The target is a phosphopantetheine-binding protein from Burkholderiaceae.

Target sequence: MKAAIRTILSEVARLDVPVESLDDQADLYAAGLSSLATVHVMLAMENTLGIEIPDRLLTRQLFRSISSLAAAAEQIKQEQEAA

Starting nanobody, numbered sequentially rather than by an antibody scheme: EVQLLESGGGEVQPGGSLRLSCAASGFTFNDYVMSWYRQAPGKQREWVSTISHRGYAMYAESVKGRFTISRDNAKNTLYLQMSSLRAEDTAVYYCAAISFVPAPDDPDILKLVEYWGQGTLVTVKP

Predicted complex (target, then binder):
Amino acid sequence: MKAAIRTILSEVARLDVPVESLDDQADLYAAGLSSLATVHVMLAMENTLGIEIPDRLLTRQLFRSISSLAAAAEQIKQEQEAA
Amino acid sequence: EVQLLESGGGEVQPGGSLRLSCAASGFTFNDYVMSWYRQAPGKQREWVSTISHRGYAMYAESVKGRFTISRDNAKNTLYLQMSSLRAEDTAVYYCAAISFVPAPDDPDILKLVEYWGQGTLVTVKP
Repeated sequence: MKAAIRTILSEVARLDVPVESLDDQADLYAAGLSSLATVHVMLAMENTLGIEIPDRLLTRQLFRSISSLAAAAEQIKQEQEAA
Repeated sequence: EVQLLESGGGEVQPGGSLRLSCAASGFTFNDYVMSWYRQAPGKQREWVSTISHRGYAMYAESVKGRFTISRDNAKNTLYLQMSSLRAEDTAVYYCAAISFVPAPDDPDILKLVEYWGQGTLVTVKP
């Protein structure tokens, strides 16, 4: 999951630093993630991972790190498969 | 009042080209990610392309190399240049504007805002 998130960020987030230079817990907002880039990241996750992100998870904390994005994506996939 | 008005649709022969436009009003165009979607008769709406406010674009695999999305922020207009058109491209094409806004009572909650146009029909003759 984290590798897929890193690919998405490298393609759409346009951070100030290479995604490869960030650890999993690095603050993406501090690395240059704009508020509008979060919209693009959400759309890329849904379209490439085959998930639908529920409104309850749409928070600033969702986009804070590679770990937060990966954890949410894992949770959503598990919920979709269990239904 | 928010409006998204698509134009430029019509009939075209296979291999032909069309340019779609979407005129936007009633919101701050630069604050929105802009997208094109399409819906063929009897099918679910599918994503075609998305462009950020800075002009970074994504495309669905089915249209890569044939379609080009662009935007003119000074004119509040989104474009889709379509070339090498095929029968499978026949659909109603929709313009969409998408953003997050902070919830009024809690700035950590992101409220999704979506505006949609009424669509323009593209028909690629067999």

All structures and outcomes here are computed predictions, not laboratory measurements.

Trial 1. What does Val33→Ala, in the binder's CDR1, do?

Prediction: The variant is predicted to bind more weakly. Val33 rests against target Leu36, Val39 and Leu43, and alanine is probably too small to cover this hydrophobic helix face. The starting design remains the parent sequence, which changes only when a variant is favored over it.

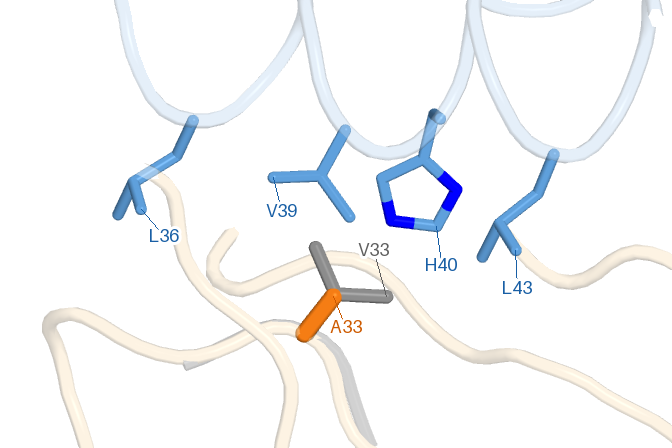
Val33→Ala beside target Leu36, Val39, His40 and Leu43, with the old side chain gray, the new one orange and target residues blue. Dashes in these pictures mark polar contacts in a single prediction; the description keeps to bonds found in a majority of the models.

Trial 2. How does the binder fare with Met58→Gly/Pro107→Arg?

Prediction: The calculation strongly disfavors the pair. In CDR2, Met58 lies against target Val12 and Ala44, while Pro107 in CDR3 only grazes target Arg60. Glycine would give up the methionine's packing, but the variant cannot be placed reliably, and either edit could be responsible.

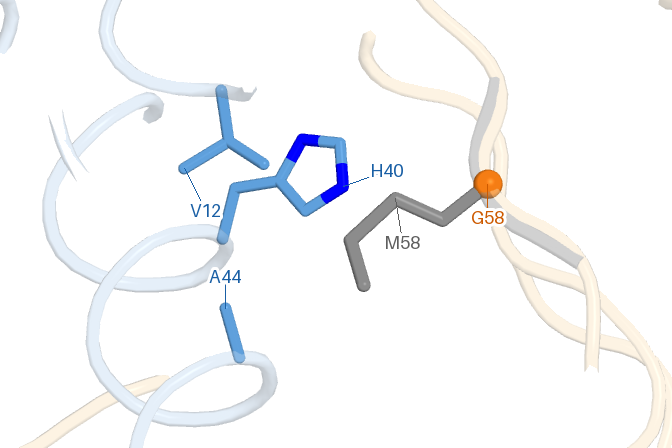
Met58→Gly, overlaid on the parent's pose, with target Val12, His40 and Ala44.

Trial 3. What follows from Asp31→Ile/Leu110→Phe, in CDR1 and CDR3?

Prediction: The predicted effect is negative. Binder Asp31 hardly reaches target Leu36, whereas Leu110 forms a backbone hydrogen bond with target Leu58 and nestles among Leu58, Thr59 and Phe63. A rigid ring may fit there poorly, though the edits are not tested separately.

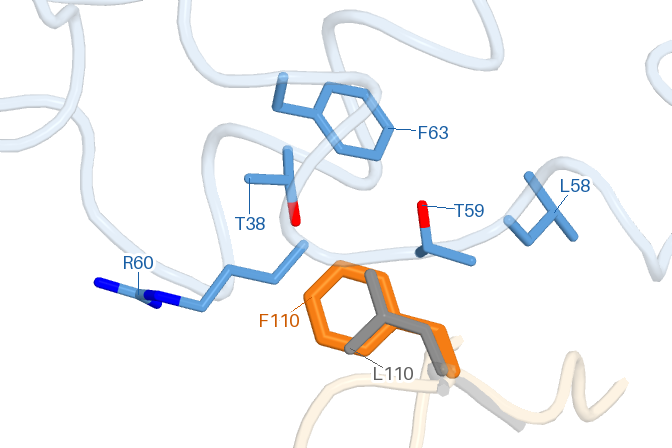
Leu110→Phe among target Leu58, Thr59, Arg60 and Phe63.

Trial 4. What happens with Tyr32→Asn/Ser99→Ala, in the same two loops?

Prediction: Weaker binding is expected. Both original residues brush target Leu36, and Ser99 also brushes target Val39. Such marginal contacts do not explain the loss.

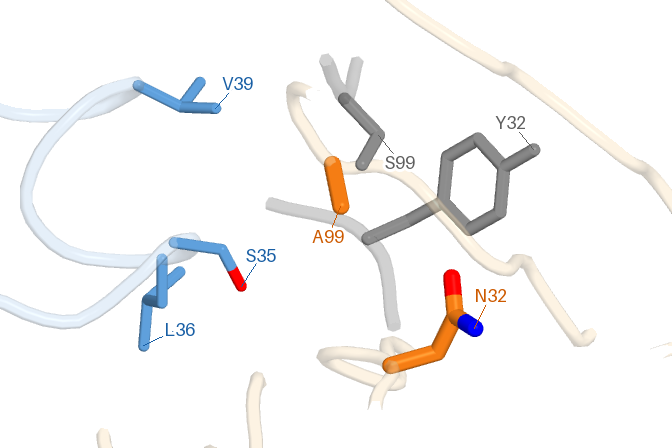
Tyr32→Asn/Ser99→Ala near target Ser35, Leu36 and Val39.

Trial 5. What about the binder edit Tyr32→Asp alone?

Prediction: It is disfavored by the calculation. Tyr32 has little contact with target Leu36, yet both variants that replace it with a small polar residue lose ground. The ring may help shape CDR1.

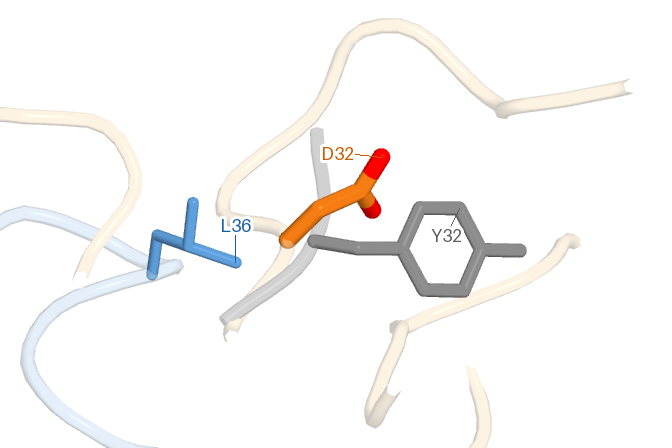
Tyr32→Asp, overlaid on the parent's pose, near target Leu36.

Trial 6. How does Thr50→Trp/Leu110→His, in CDR2 and CDR3, compare with the parent sequence?

Prediction: It is predicted to bind much more weakly. Thr50 sits just within reach of target His40 and Leu43, where tryptophan may be too bulky. Histidine would also bring polarity into Leu110's hydrophobic contact with target Leu58 and Phe63. With no dependable model of the complex, both reasons are inferences.

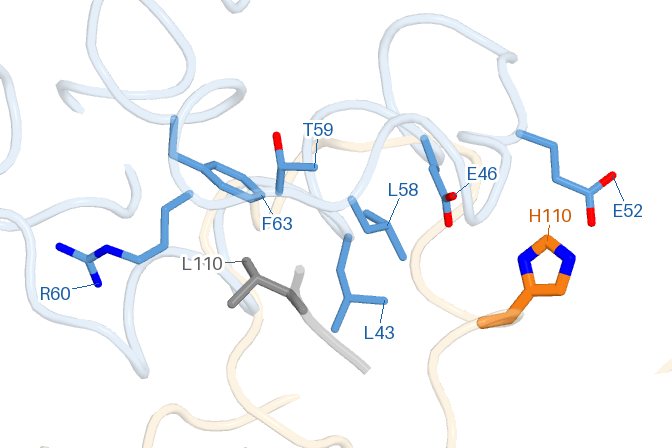
Leu110→His, overlaid on the parent's pose, with target Leu58, Thr59, Arg60 and Phe63.

Trial 7. What is the effect of Ser99→Arg/Asp108→Asn, both in CDR3?

Prediction: Computed binding is essentially unchanged, and the parent sequence stays. Arg99 skims target Val39, as serine does, but no longer Leu36. Asn108 keeps the hydrogen bond to target Arg60, which joins backbone to backbone and so presumably does not need aspartate's charge.

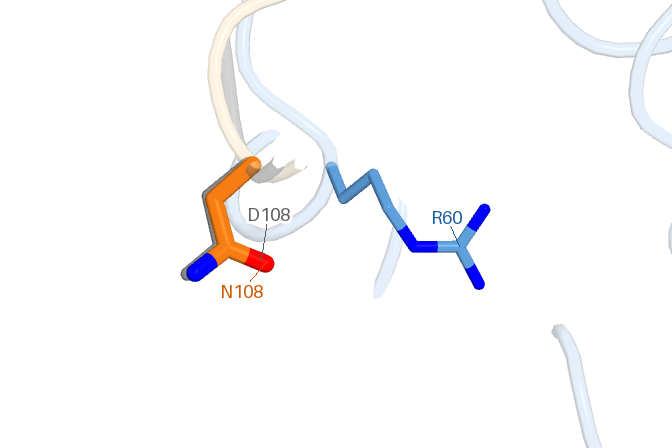
Asp108→Asn beside target Arg60.

Trial 8. How does the calculation treat Tyr56→Lys/Phe100→Tyr in the binder?

Prediction: The pair is disfavored. Tyr56 in CDR2 leans on target Arg14, which could repel a lysine. Phe100 in CDR3 occupies a largely hydrophobic pocket of target Thr38, Val39, Met42, Leu58 and Phe63, where a hydroxyl may be costly to bury. Either edit could account for the result.

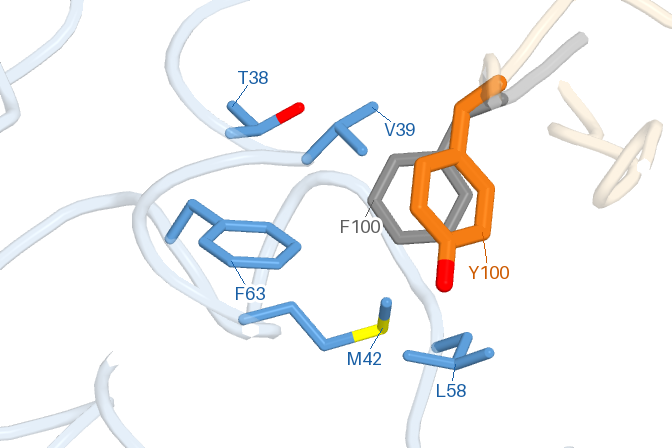
Phe100→Tyr, overlaid on the parent's pose, with target Thr38, Val39, Met42, Leu58 and Phe63.

Trial 9. What does Ser52→Asp, in CDR2, do?

Prediction: The variant is predicted to bind more tightly. Serine simply rests against target His40, while aspartate keeps that contact and adds a hydrogen bond, its carboxylate being a good acceptor for the histidine ring. Nearby, binder Arg54 gains a hydrogen bond to the backbone of target Val12 and contact with target Arg14. These additions plausibly explain the gain, and Asp52 joins the parent sequence.

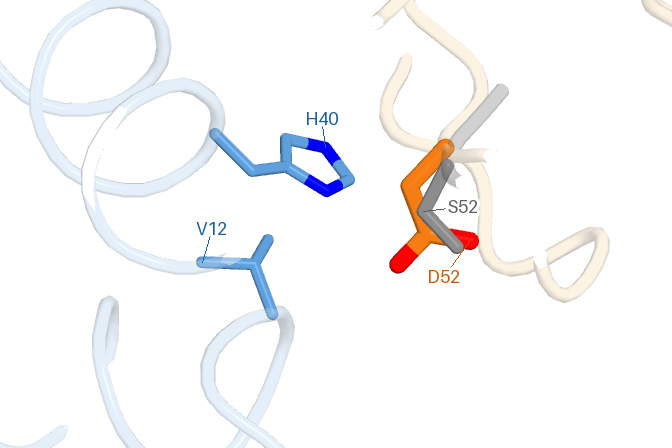
Ser52→Asp with target Val12 and His40.

Trial 10. What comes of Phe100→Tyr/Leu110→Asp in CDR3?

Prediction: The predicted effect is strongly negative. Both original side chains press against target Leu58 and Phe63. Bringing a hydroxyl and a carboxylate to this nonpolar surface would probably strip them of water with little in return.

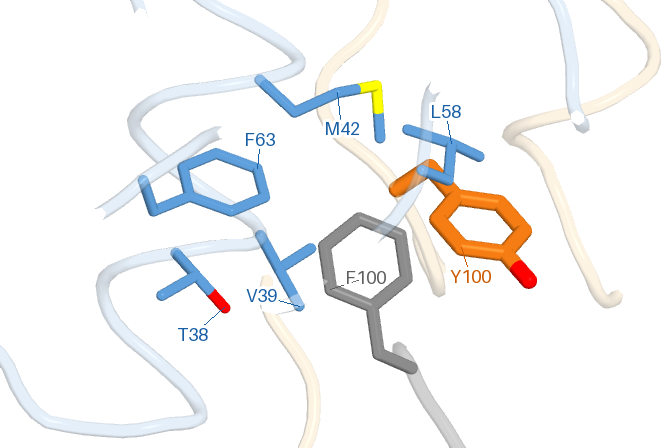
Phe100→Tyr, overlaid on the parent's pose, among target Val39, Met42, Leu58 and Phe63.

Trial 11. How does the binder respond to Thr50→His/Leu110→Arg?

Prediction: Much weaker binding is expected. In the parent sequence, Thr50 now sits against target His40, perhaps leaving little room for a ring. Leu110 meets target Leu58, Thr59, Arg60 and Phe63, so arginine would put a charge beside both hydrophobic residues and another arginine. Every variant lacking Leu110 has fared worse, though always with a second edit present.

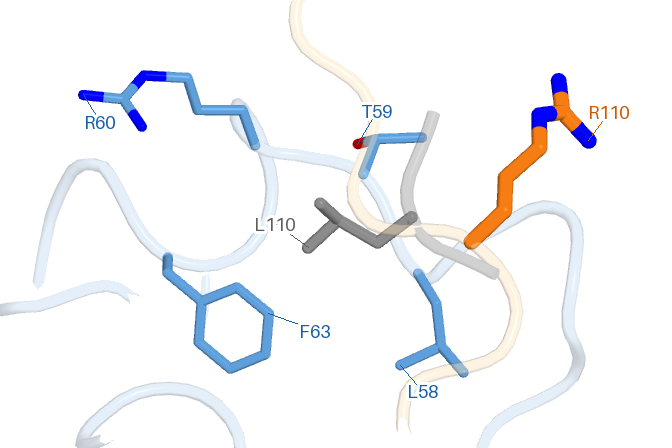
Leu110→Arg with target Leu58, Thr59, Arg60 and Phe63.

Trial 12. What happens with Tyr56→Leu/Phe100→Leu, in CDR2 and CDR3?

Prediction: The calculation favors the pair, and both edits are carried forward. Leu56 keeps the contact with target Arg14 and also reaches Val12, while Leu100 meets the same pocket residues as phenylalanine. There are costs: the hydrogen bonds from binder Asp52 to target His40 and from binder Arg54 to target Val12 disappear, and Arg54 approaches the like charge of target Arg14. Better hydrophobic fit may outweigh these, but neither leucine can be credited alone.

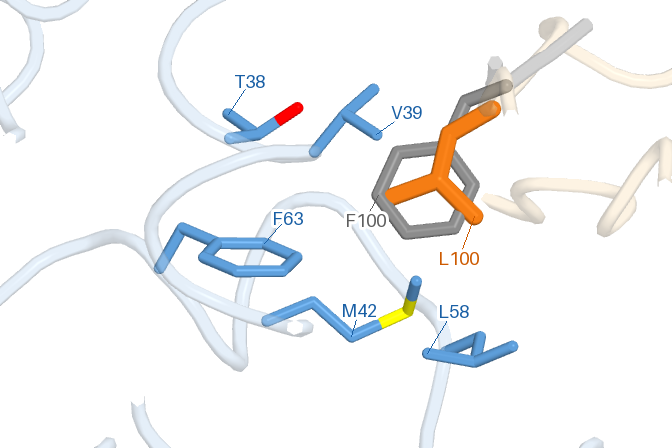
Phe100→Leu among target Thr38, Val39, Met42, Leu58 and Phe63.

Trial 13. What is the effect of Asp108→Pro in CDR3?

Prediction: The edit is heavily disfavored. Asp108 pairs its backbone with that of target Arg60, a bond that asparagine preserves. Proline lacks an amide hydrogen and restricts the backbone, so it may break this bond or distort the loop.

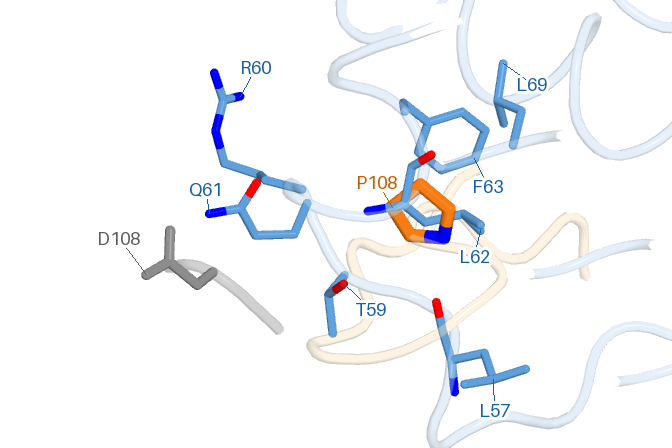
Asp108→Pro, overlaid on the parent's pose, near target Thr59, Arg60 and Gln61.

Trial 14. How does Leu56→Glu, in CDR2, compare with the parent sequence?

Prediction: It is predicted to bind more weakly. Glutamate stays against target Arg14 and forms a salt bridge with it, but loses leucine's contact with target Val12. The charge pair apparently does not repay the lost hydrophobic packing.

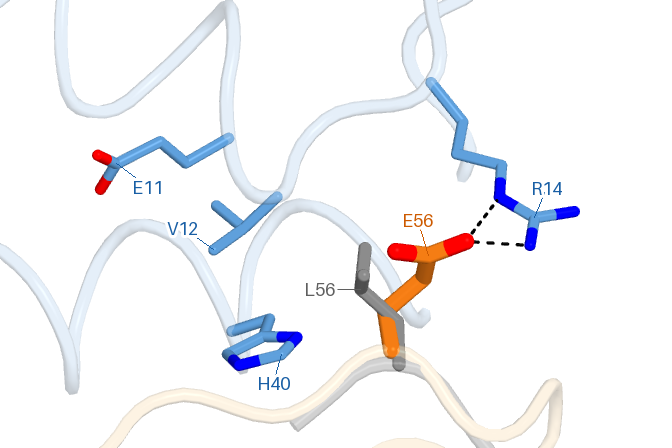
Leu56→Glu with target Glu11, Val12, Arg14 and His40.

Trial 15. What follows from the binder edits Asp52→Ser/Leu100→Ile?

Prediction: The predicted effect is negative. In the parent sequence, Asp52 now forms a salt bridge with target Arg14 and lies against His40; serine loses the bridge and scarcely reaches the histidine. Isoleucine, branched nearer the backbone, keeps target Val39 and Leu58 but loses Thr38, Met42 and Phe63. Binder Val33 also slips off target Leu43. New contacts from binder Leu56 to target His40 and binder Leu112 to target Leu58 seem not to compensate.

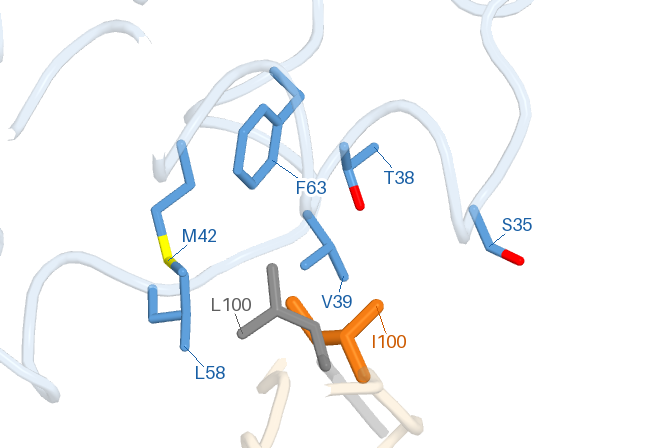
Leu100→Ile among target Thr38, Val39, Met42, Leu58 and Phe63.

Trial 16. What does His53→Asp/Gly55→Arg, in CDR2, do?

Prediction: Tighter binding is expected, and both edits are kept. Their own contacts do not explain it: Asp53 rests on target Leu36 as histidine does, and Arg55, like glycine, only grazes target Arg14. Between them, binder Arg54 gains a backbone hydrogen bond to Arg14, so the pair may act by adjusting the loop.

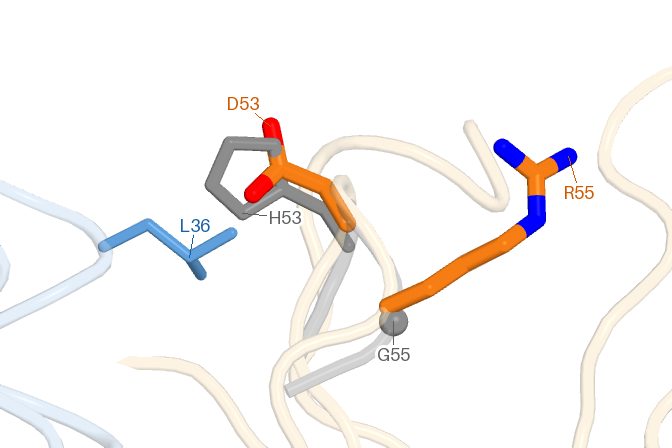
His53→Asp/Gly55→Arg with target Leu36.

The best design overall carries Ser52→Asp/His53→Asp/Gly55→Arg/Tyr56→Leu/Phe100→Leu and is predicted to bind far more tightly than the start, with a confidently modelled interface.

Final sequence: EVQLLESGGGEVQPGGSLRLSCAASGFTFNDYVMSWYRQAPGKQREWVSTIDDRRLAMYAESVKGRFTISRDNAKNTLYLQMSSLRAEDTAVYYCAAISLVPAPDDPDILKLVEYWGQGTLVTVKP

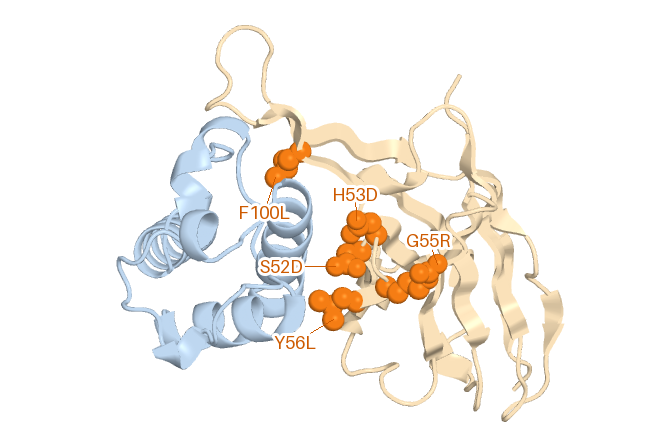
The whole final complex, with the target pale blue, the binder pale orange and side chains that differ from the start as orange spheres.

Against this target, the predictions favor a binder built around well-fitted aliphatic side chains. Binder Val33 and Ile98 cover the target helix around Val39 and Leu43. Leu100 fills the pocket bounded by target Met42, Leu58 and Phe63, with Leu110 alongside, while Leu56 and Met58 cover target Val12.

Around this core, the calculation favors specific polar contacts. In the final model, binder Thr50 hydrogen-bonds to target His40, and Asp52 and Arg54 engage target Arg14 through a salt bridge and a backbone hydrogen bond, with Asp53 and Arg55 favored as a pair. The binder backbone at 108 and 110 pairs with that of target Arg60 and Leu58.

The predictions argue against shrinking binder Val33, replacing Tyr32 with a small polar residue, putting proline at 108 or trading Leu56 for a salt bridge. Less certainly, since the evidence comes from paired edits, they also disfavor large rings at binder position 50, glycine at 58, tyrosine or isoleucine at 100, and aromatic or charged residues at 110.